# An antibody Fv against a YcgL domain protein

The starting design is an antibody Fv modelled against the YcgL domain-containing protein NCTC12872_00483 from Gammaproteobacteria. Its light chain covers a surface formed by helices, strands and loops, while its heavy chain mostly meets the target's C-terminal stretch.

Target sequence, possibly one domain of the protein: MICAIYRSSKKEGMYLYIEKKEDFSSLPEELLNSFGKPQFAMLFNLKGEKQLRIASNDEVLNTIKQQGFYLQVPPLPENLLNSLK

Starting design: VH: DVQLQESGPSLVKPSQTLSLTCSVTGDSSTRDVWSWIRKFPGNRLEYMGYVTYDGSTLYNPSLKSRISITRDTSKNQYYLDLNSVTTEDTATYYCANKAGRYWGQGTLVTVSA VL: DIVLTQSPATLSVTPGNSVSLSCRASQSIDLYIHWYQQKSHESPRLLIKYLASRESGIPSRFRGRGRGTRFRLSINSVETEDFGMYFCQQSLGFPITFGGGTKLEIK

Computed backbone of the complex, before any changes:
Amino acid sequence: MICAIYRSSKKEGMYLYIEKKEDFSSLPEELLNSFGKPQFAMLFNLKGEKQLRIASNDEVLNTIKQQGFYLQVPPLPENLLNSLK
Amino acid sequence: DVQLQESGPSLVKPSQTLSLTCSVTGDSSTRDVWSWIRKFPGNRLEYMGYVTYDGSTLYNPSLKSRISITRDTSKNQYYLDLNSVTTEDTATYYCANKAGRYWGQGTLVTVSA
Amino acid sequence: DIVLTQSPATLSVTPGNSVSLSCRASQSIDLYIHWYQQKSHESPRLLIKYLASRESGIPSRFRGRGRGTRFRLSINSVETEDFGMYFCQQSLGFPITFGGGTKLEIK
């Protein structure tokens, strides 16, 4: 599976992975509103030799198959700073 | 797979320090954050605090200066100390990663004279 | 503190029917809401993270929805293994807080 990866316009370091470029129909409207306007980042082959840094390619693949998208939340340091504010 | 197990005394007297250990085994993330959560009689959950990979801590203000969460990364162990306990601290104590994917089995600690 | 209010406290359902569990926050928490299941004598199990993202291995009959301060966990065609306690949790504000829970029981 080749997925399309989008950067959040509202939340730094948050990414959205979907199977078909520009097809956000599997996301609840509320989730997409919270994510903001998606900004295309890249295409990525989940069955290729390259591995994602933040999760296993298989986890992401299976999640997209199960629910139509995968949401990547930024690493803890950003979340910790947000929690402190 | 990651496995967590709480250990420590099941009975603590009032005014003493409650001390628990969380032992983490398996393939854990080097950037994970480890939390302590307790469940009171009556099913109320309270998030007590956590320690980050870099050693920073964040504690629930309701516990003020009574709480300390520490770690021994060489043993992959995480510790909870709760000072000056009262009967209101009687609860089941859990360790978990902050994301909530991994939980220990929980340990019931009774605070009683 | 951000208060999460879950309703109803108890929900009785016949297996095969669908249910919706409510969680209301005292202030907007955006997508920073999570749902846990806890069965008797077990530890909490993460079901839904960040509003609508199912945790690995969670059946598709579990779905999270909501916006602002109003959130719901729906369970389509409840199975006998689904009975137990359900908690919402927020992670936007500190301290991290949980709702009071909804007990899902057989009718």

The structures and binding effects described here all come from prediction, and none has been measured. H: and L: mark the binder's heavy and light chains, and residues without a prefix belong to the target. Numbering is sequential along each chain, not an antibody scheme.

CDR-L1 sits against K11, M14, L31 and S34. CDR-L2 reaches from P28 and E30 across F69, L71 and V73 to Q66 and Q67. The heavy chain touches L76, L80 and L84, and H:R101 forms a salt bridge with E59. Each mutant is compared with the parent, meaning the best design so far.

## The light-chain loops and their heavy-chain neighbors

Mutant 1 is L:Y32->Q + L:S91->F. The tyrosine rests against K11, and the serine only grazes S83. The pair is computed to be strongly unfavorable. No reliable pose emerges, so there are no new contacts to read. Glutamine may be a poor substitute for a ring lying along a lysine, or phenylalanine may crowd CDR-L3.

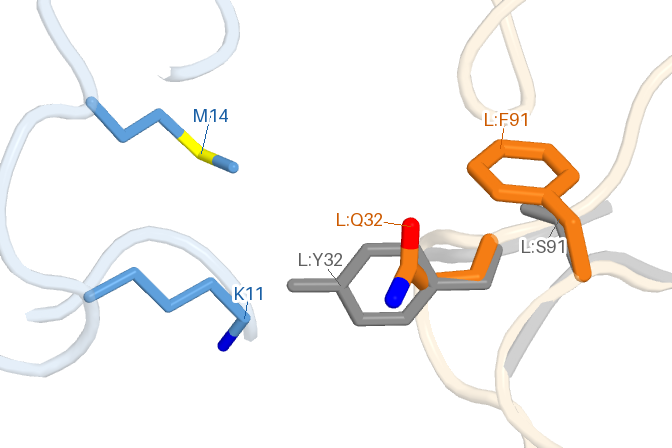
L:Y32->Q + L:S91->F overlaid on the parent's pose near K11 and M14, with old side chains gray, new ones orange and target residues blue. These views use one predicted model apiece and draw its polar contacts as dashes; the description keeps to bonds found in a majority of the models.

Mutant 2, L:L31->V + L:L51->Y, changes two leucines that share target L31. L:L31 also touches K11, M14 and S34, while L:L51 touches E30. Predicted affinity is much lower, and the binder's placement becomes uncertain. Shortening one side chain and enlarging the other could spoil the fit around the same target leucine.

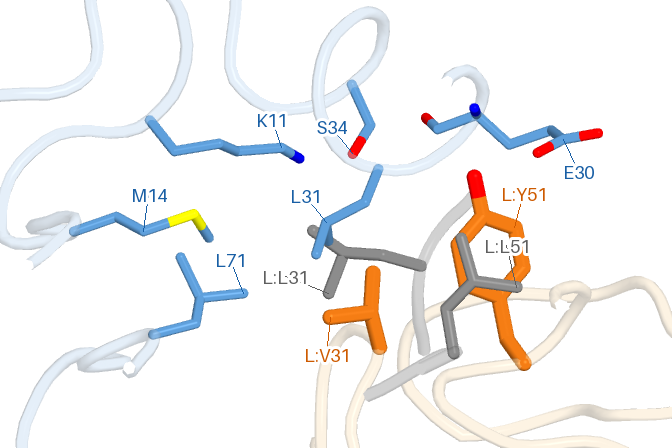
L:L31->V + L:L51->Y with K11, M14, E30, L31, S34 and L71.

In mutant 3, L:Y50->V + L:L92->Y, the old tyrosine covers L71 and V73, and the old leucine hardly reaches S83. Again the computed effect is very unfavorable, with no dependable pose. Valine is hydrophobic but may be too short to span that surface. The added bulk in CDR-L3 could also be responsible.

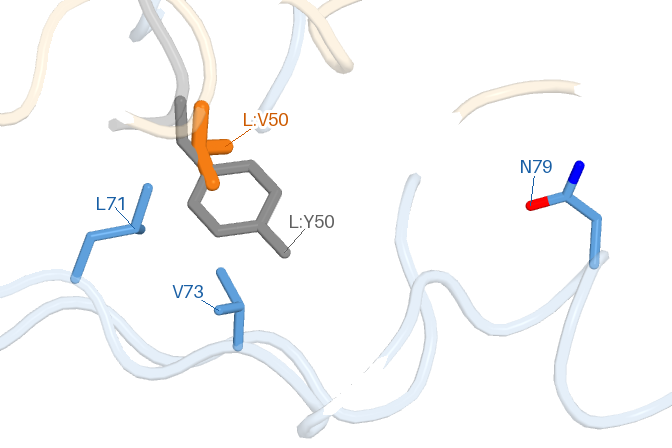
L:Y50->V beside L71, V73 and N79.

Mutant 4 combines H:R101->K + L:L31->F, changing the partner of E59 and the leucine among K11, M14, L31 and S34. Predicted affinity falls a long way. The model cannot settle on a complex. Since lysine keeps the positive charge, I suspect the large, rigid phenyl ring, although lysine also lacks arginine's reach and hydrogen-bonding geometry.

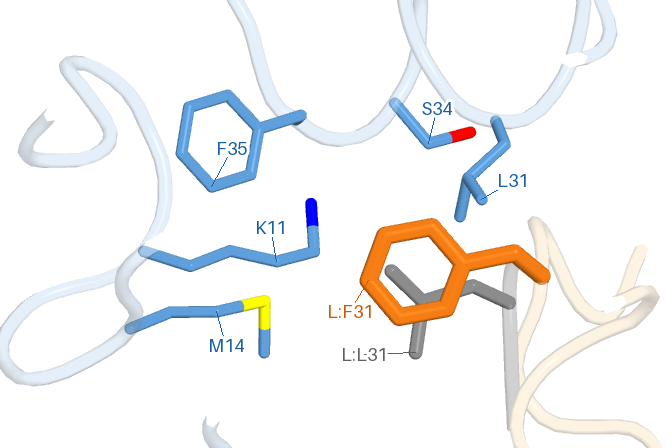
L:L31->F among K11, M14, L31, S34 and F35.

Mutant 5, L:Y50->L + L:L51->N, alters adjacent CDR-L2 residues, the first lying on L71 and V73 and the second on E30 and L31. This is computed to be highly unfavorable, and the docking is unresolved. Losing the flat ring while putting a polar amide beside target L31 plausibly weakens both nonpolar contacts.

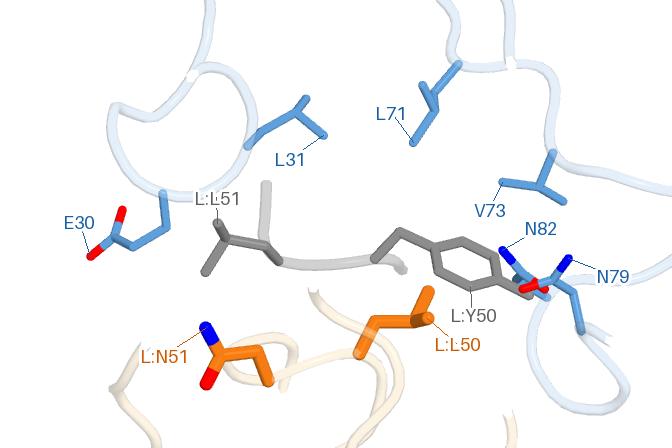
L:Y50->L + L:L51->N with E30, L31, L71, V73, N79 and N82.

Mutant 6 is H:R101->E + L:D30->N. The arginine pairs with E59, while the aspartate pairs with K11 and hydrogen-bonds to S34. Predicted affinity is lower, without a trustworthy pose. The chemistry offers a likely reason: one edit places a negative charge near E59, and the other removes the charge that complements K11.

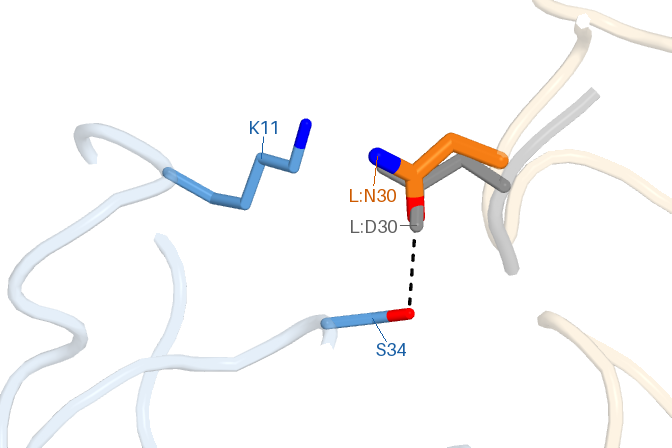
L:D30->N next to K11 and S34.

Mutant 7, H:L58->A + L:L31->A, trims the leucine touching L84 and the one touching K11, M14, L31 and S34. The computed result is strongly unfavorable. No convincing binding mode remains, probably because methyl groups leave gaps where the leucines supplied nonpolar surface.

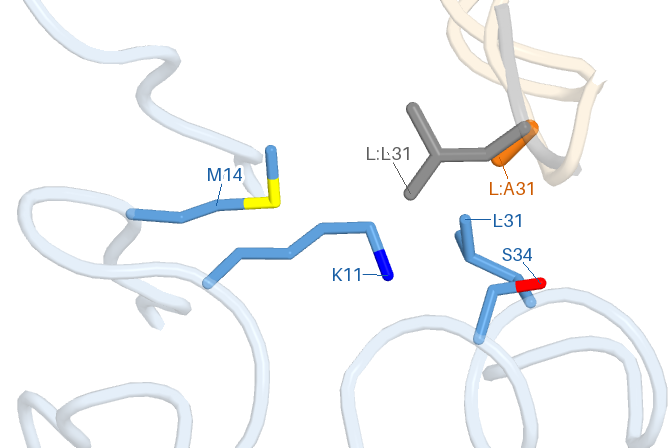
L:L31->A overlaid on the parent's pose, with K11, M14, L31 and S34.

## The Q66 and Q67 edge and the patch around M14

Mutant 8 is L:R54->W + L:L92->T. The arginine hydrogen-bonds to the backbone of Q66, and its own backbone bonds to Q67. The leucine only skims S83. Predicted affinity is higher, and this becomes the parent.

L:W54 lies against both glutamines and keeps the backbone bond to Q67, while L:T92 just reaches N79. The indole's surface may compensate for the lost Q66 bond, or the smaller threonine may let CDR-L3 sit more comfortably. This pair cannot separate the two.

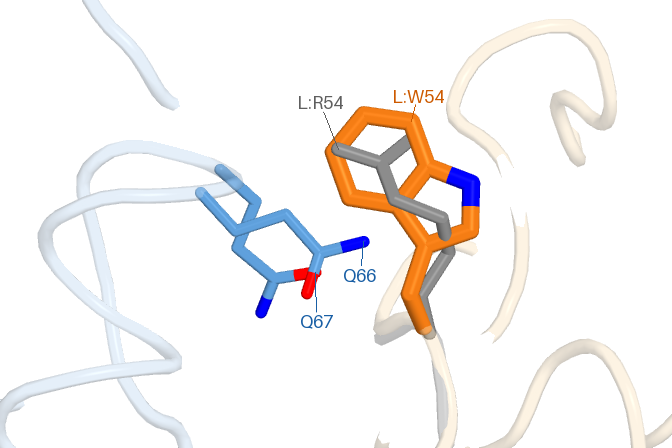
L:R54->W beside Q66 and Q67.

Mutant 9, H:R101->H + L:L31->K, returns to the arginine that pairs with E59 and the leucine beside K11 and M14. It is computed to be far less favorable than the parent, with no well-defined pose. Histidine is shorter and mostly neutral, so it is an unlikely salt-bridge partner. The new lysine would put a positive charge in a largely nonpolar spot, close to K11.

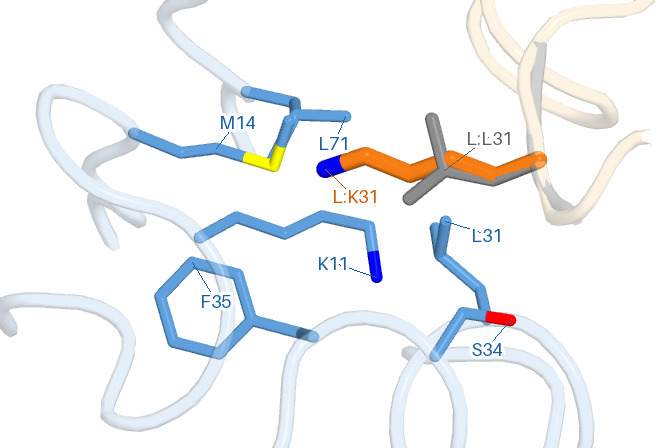
L:L31->K overlaid on the parent's pose, with K11, M14, L31, S34, F35 and L71.

## The C-terminal helix and the L71 and V73 surface

Mutant 10 is H:Y50->F + H:K98->Y. In the current parent, the tyrosine touches L80 and the lysine touches P77. The combination is computed to be favorable, and both edits are carried forward.

H:F50 now meets P77 and L81, H:Y98 covers P77 and L80, and the unedited H:L58 gains contact with L80, L81 and L84. Proline and leucine offer hydrocarbon surfaces, so exchanging a charged side chain for a ring and removing a nearby hydroxyl probably makes a better nonpolar cradle for the helix. The credit belongs to the pair.

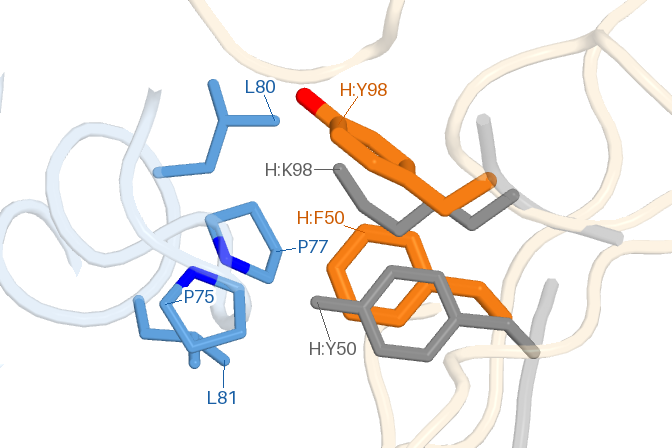
H:Y50->F + H:K98->Y with P75, P77, L80 and L81.

Mutant 11, H:L58->F + L:Y50->E, changes that leucine on L80, L81 and L84 along with the tyrosine on L71 and V73. Predicted affinity is lower. H:F58 keeps only L84, and H:F50 moves from P77 and L81 to L76, suggesting that the larger ring disturbs the cradle. L:E50 still touches L71 and V73, but a carboxylate is probably a poor cover for them.

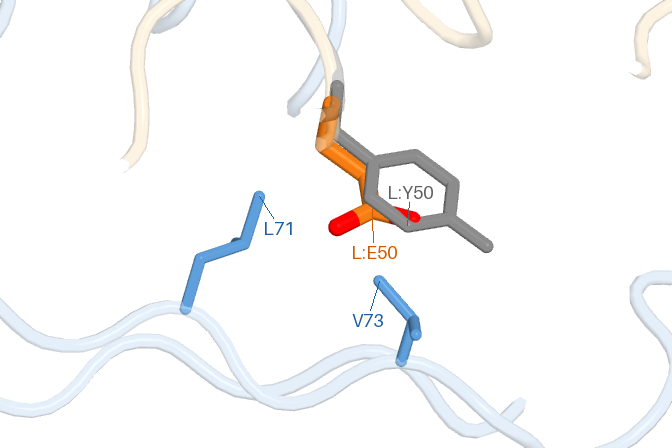
L:Y50->E against L71 and V73.

## CDR-L1 and the K11 and S34 surface

Mutant 12 is L:L31->I + L:W54->R. Here the leucine touches K11, M14 and S34 but no longer target L31. The tryptophan lies against Q66 and Q67, with a backbone bond to Q67. Predicted affinity rises, making this the new parent.

L:I31 keeps the leucine's contacts and recovers target L31. The restored L:R54 retains only the backbone bond, and L:S56 gains contact with E59. Isoleucine has leucine's size with a different branch point, which may fit this spot better, though the edit is not tested alone. The reversion also shows that the tryptophan is dispensable in this background.

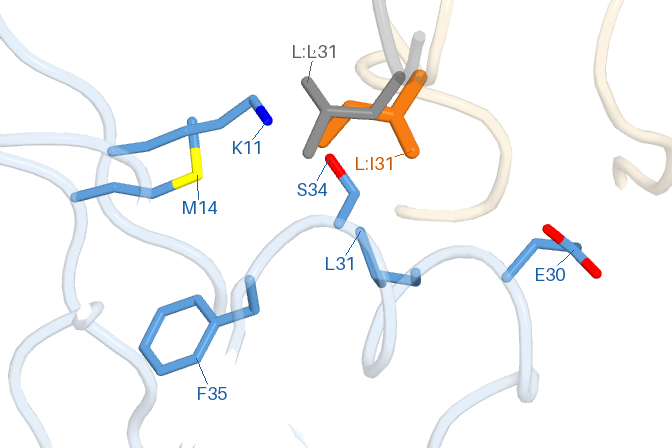
L:L31->I among K11, M14, E30, L31, S34 and F35.

In mutant 13, H:Y53->W + L:D30->Q, the tyrosine rests on L76, and the aspartate holds its salt bridge to K11 and hydrogen bond to S34. The change is computed to be unfavorable. L:Q30 makes only a neutral hydrogen bond to K11, which likely gives less than the charge pair. H:W53 still touches L76, but H:T52 loses that contact and H:F50 trades P77 and L81 for it, so either chain could contribute.

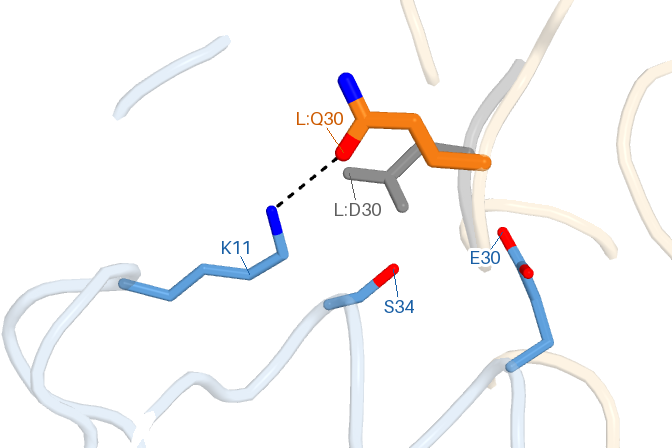
L:D30->Q with K11, E30 and S34.

## CDR-L3, CDR-L1 and the N79 to L84 stretch

Mutant 14 is L:S91->M + L:T92->S. The serine's backbone hydrogen-bonds to N79, and the threonine lightly brushes N79 and L80. Predicted affinity comes out lower. The backbone bond and the light contacts both persist, so the contacts do not explain the loss.

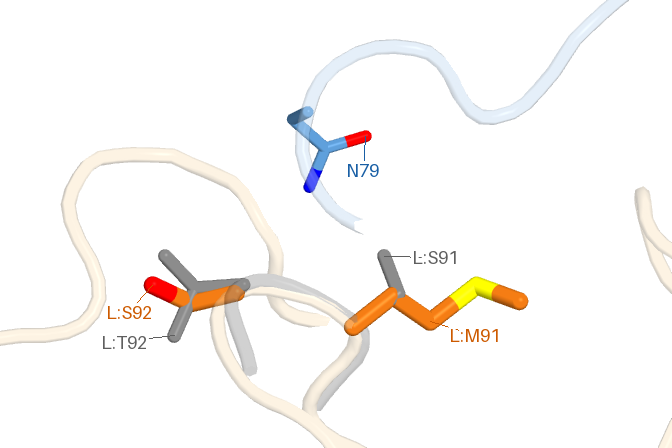
L:S91->M + L:T92->S beside N79.

Mutant 15, L:D30->Y + L:F94->L, replaces the aspartate bonded to K11 and S34 and the phenylalanine lying on L80 and L84. It is computed to be strongly unfavorable, and the pose shifts. L:Y30 touches K11 and S34 and bonds to the S34 backbone, but cannot form a salt bridge. L:L94 makes no lasting contact, and H:F50 again leaves P77 and L81. A salt bridge between L:R65 and E30 appears, apparently too little to offset these losses.

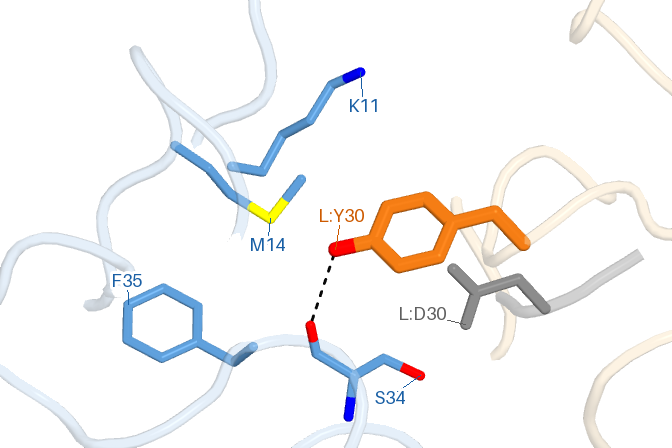
L:D30->Y with K11, M14, S34 and F35.

Mutant 16 is H:L58->I + L:Y32->G. The leucine spans L80, L81 and L84, and the tyrosine touches K11 and N79. Predicted affinity is far lower. H:I58 misses L81, L:G32 has no stable target contact, and H:F50 slips to L76. Glycine removes a ring that links two parts of the target and may also loosen CDR-L1. Even an isomer of leucine seems to alter the fit against the helix.

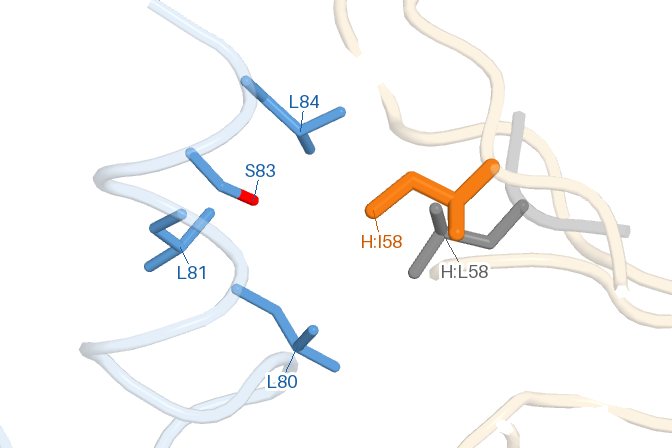
H:L58->I against L80, L81, S83 and L84.

## The resulting interface

The best design overall is mutant 12, with a confidently modelled interface and much higher predicted affinity than the start. It carries H:Y50->F + H:K98->Y + L:L31->I + L:L92->T, with L:R54 back to its original identity.

Final design: VH: DVQLQESGPSLVKPSQTLSLTCSVTGDSSTRDVWSWIRKFPGNRLEYMGFVTYDGSTLYNPSLKSRISITRDTSKNQYYLDLNSVTTEDTATYYCANYAGRYWGQGTLVTVSA VL: DIVLTQSPATLSVTPGNSVSLSCRASQSIDIYIHWYQQKSHESPRLLIKYLASRESGIPSRFRGRGRGTRFRLSINSVETEDFGMYFCQQSTGFPITFGGGTKLEIK

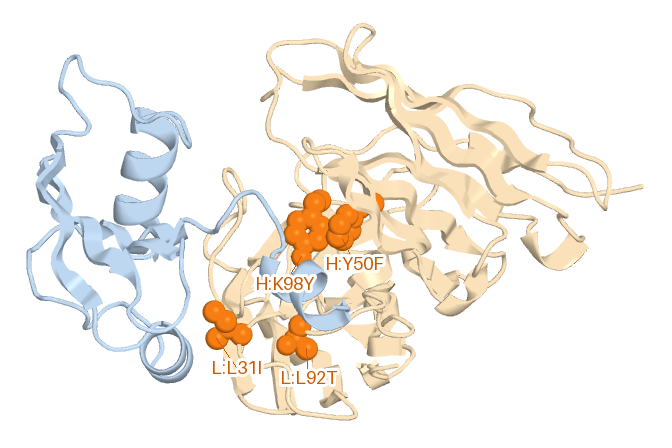
The whole final complex, with the target pale blue, the binder pale orange and the side chains that differ from the start as orange spheres.

Every mutant pairs two edits, so preferences at individual positions remain inferences. On the target's C-terminal stretch, the predictions favor close nonpolar packing: H:F50 and H:Y98 around P77, H:L58 across L80, L81 and L84, and L:F94 on L80 and L84. Several mutants with lower predicted affinity lose the contact of H:F50 with P77 and L81, making it worth watching.

On the other side, they favor a medium-sized aliphatic residue at L:31, with isoleucine in the best design, plus leucine at L:51 and tyrosines at L:32 and L:50. They also favor complementary charges, with L:D30 facing K11 and H:R101 facing E59, and modest side chains such as L:S91 and L:T92 near N79. L:54 accommodates either arginine or tryptophan, both keeping the backbone bond to Q67.

The predictions argue against shrinking, enlarging or charging L:31, replacing leucine at H:58, removing the light chain's contacting rings, or giving up either the K11 or the E59 salt bridge.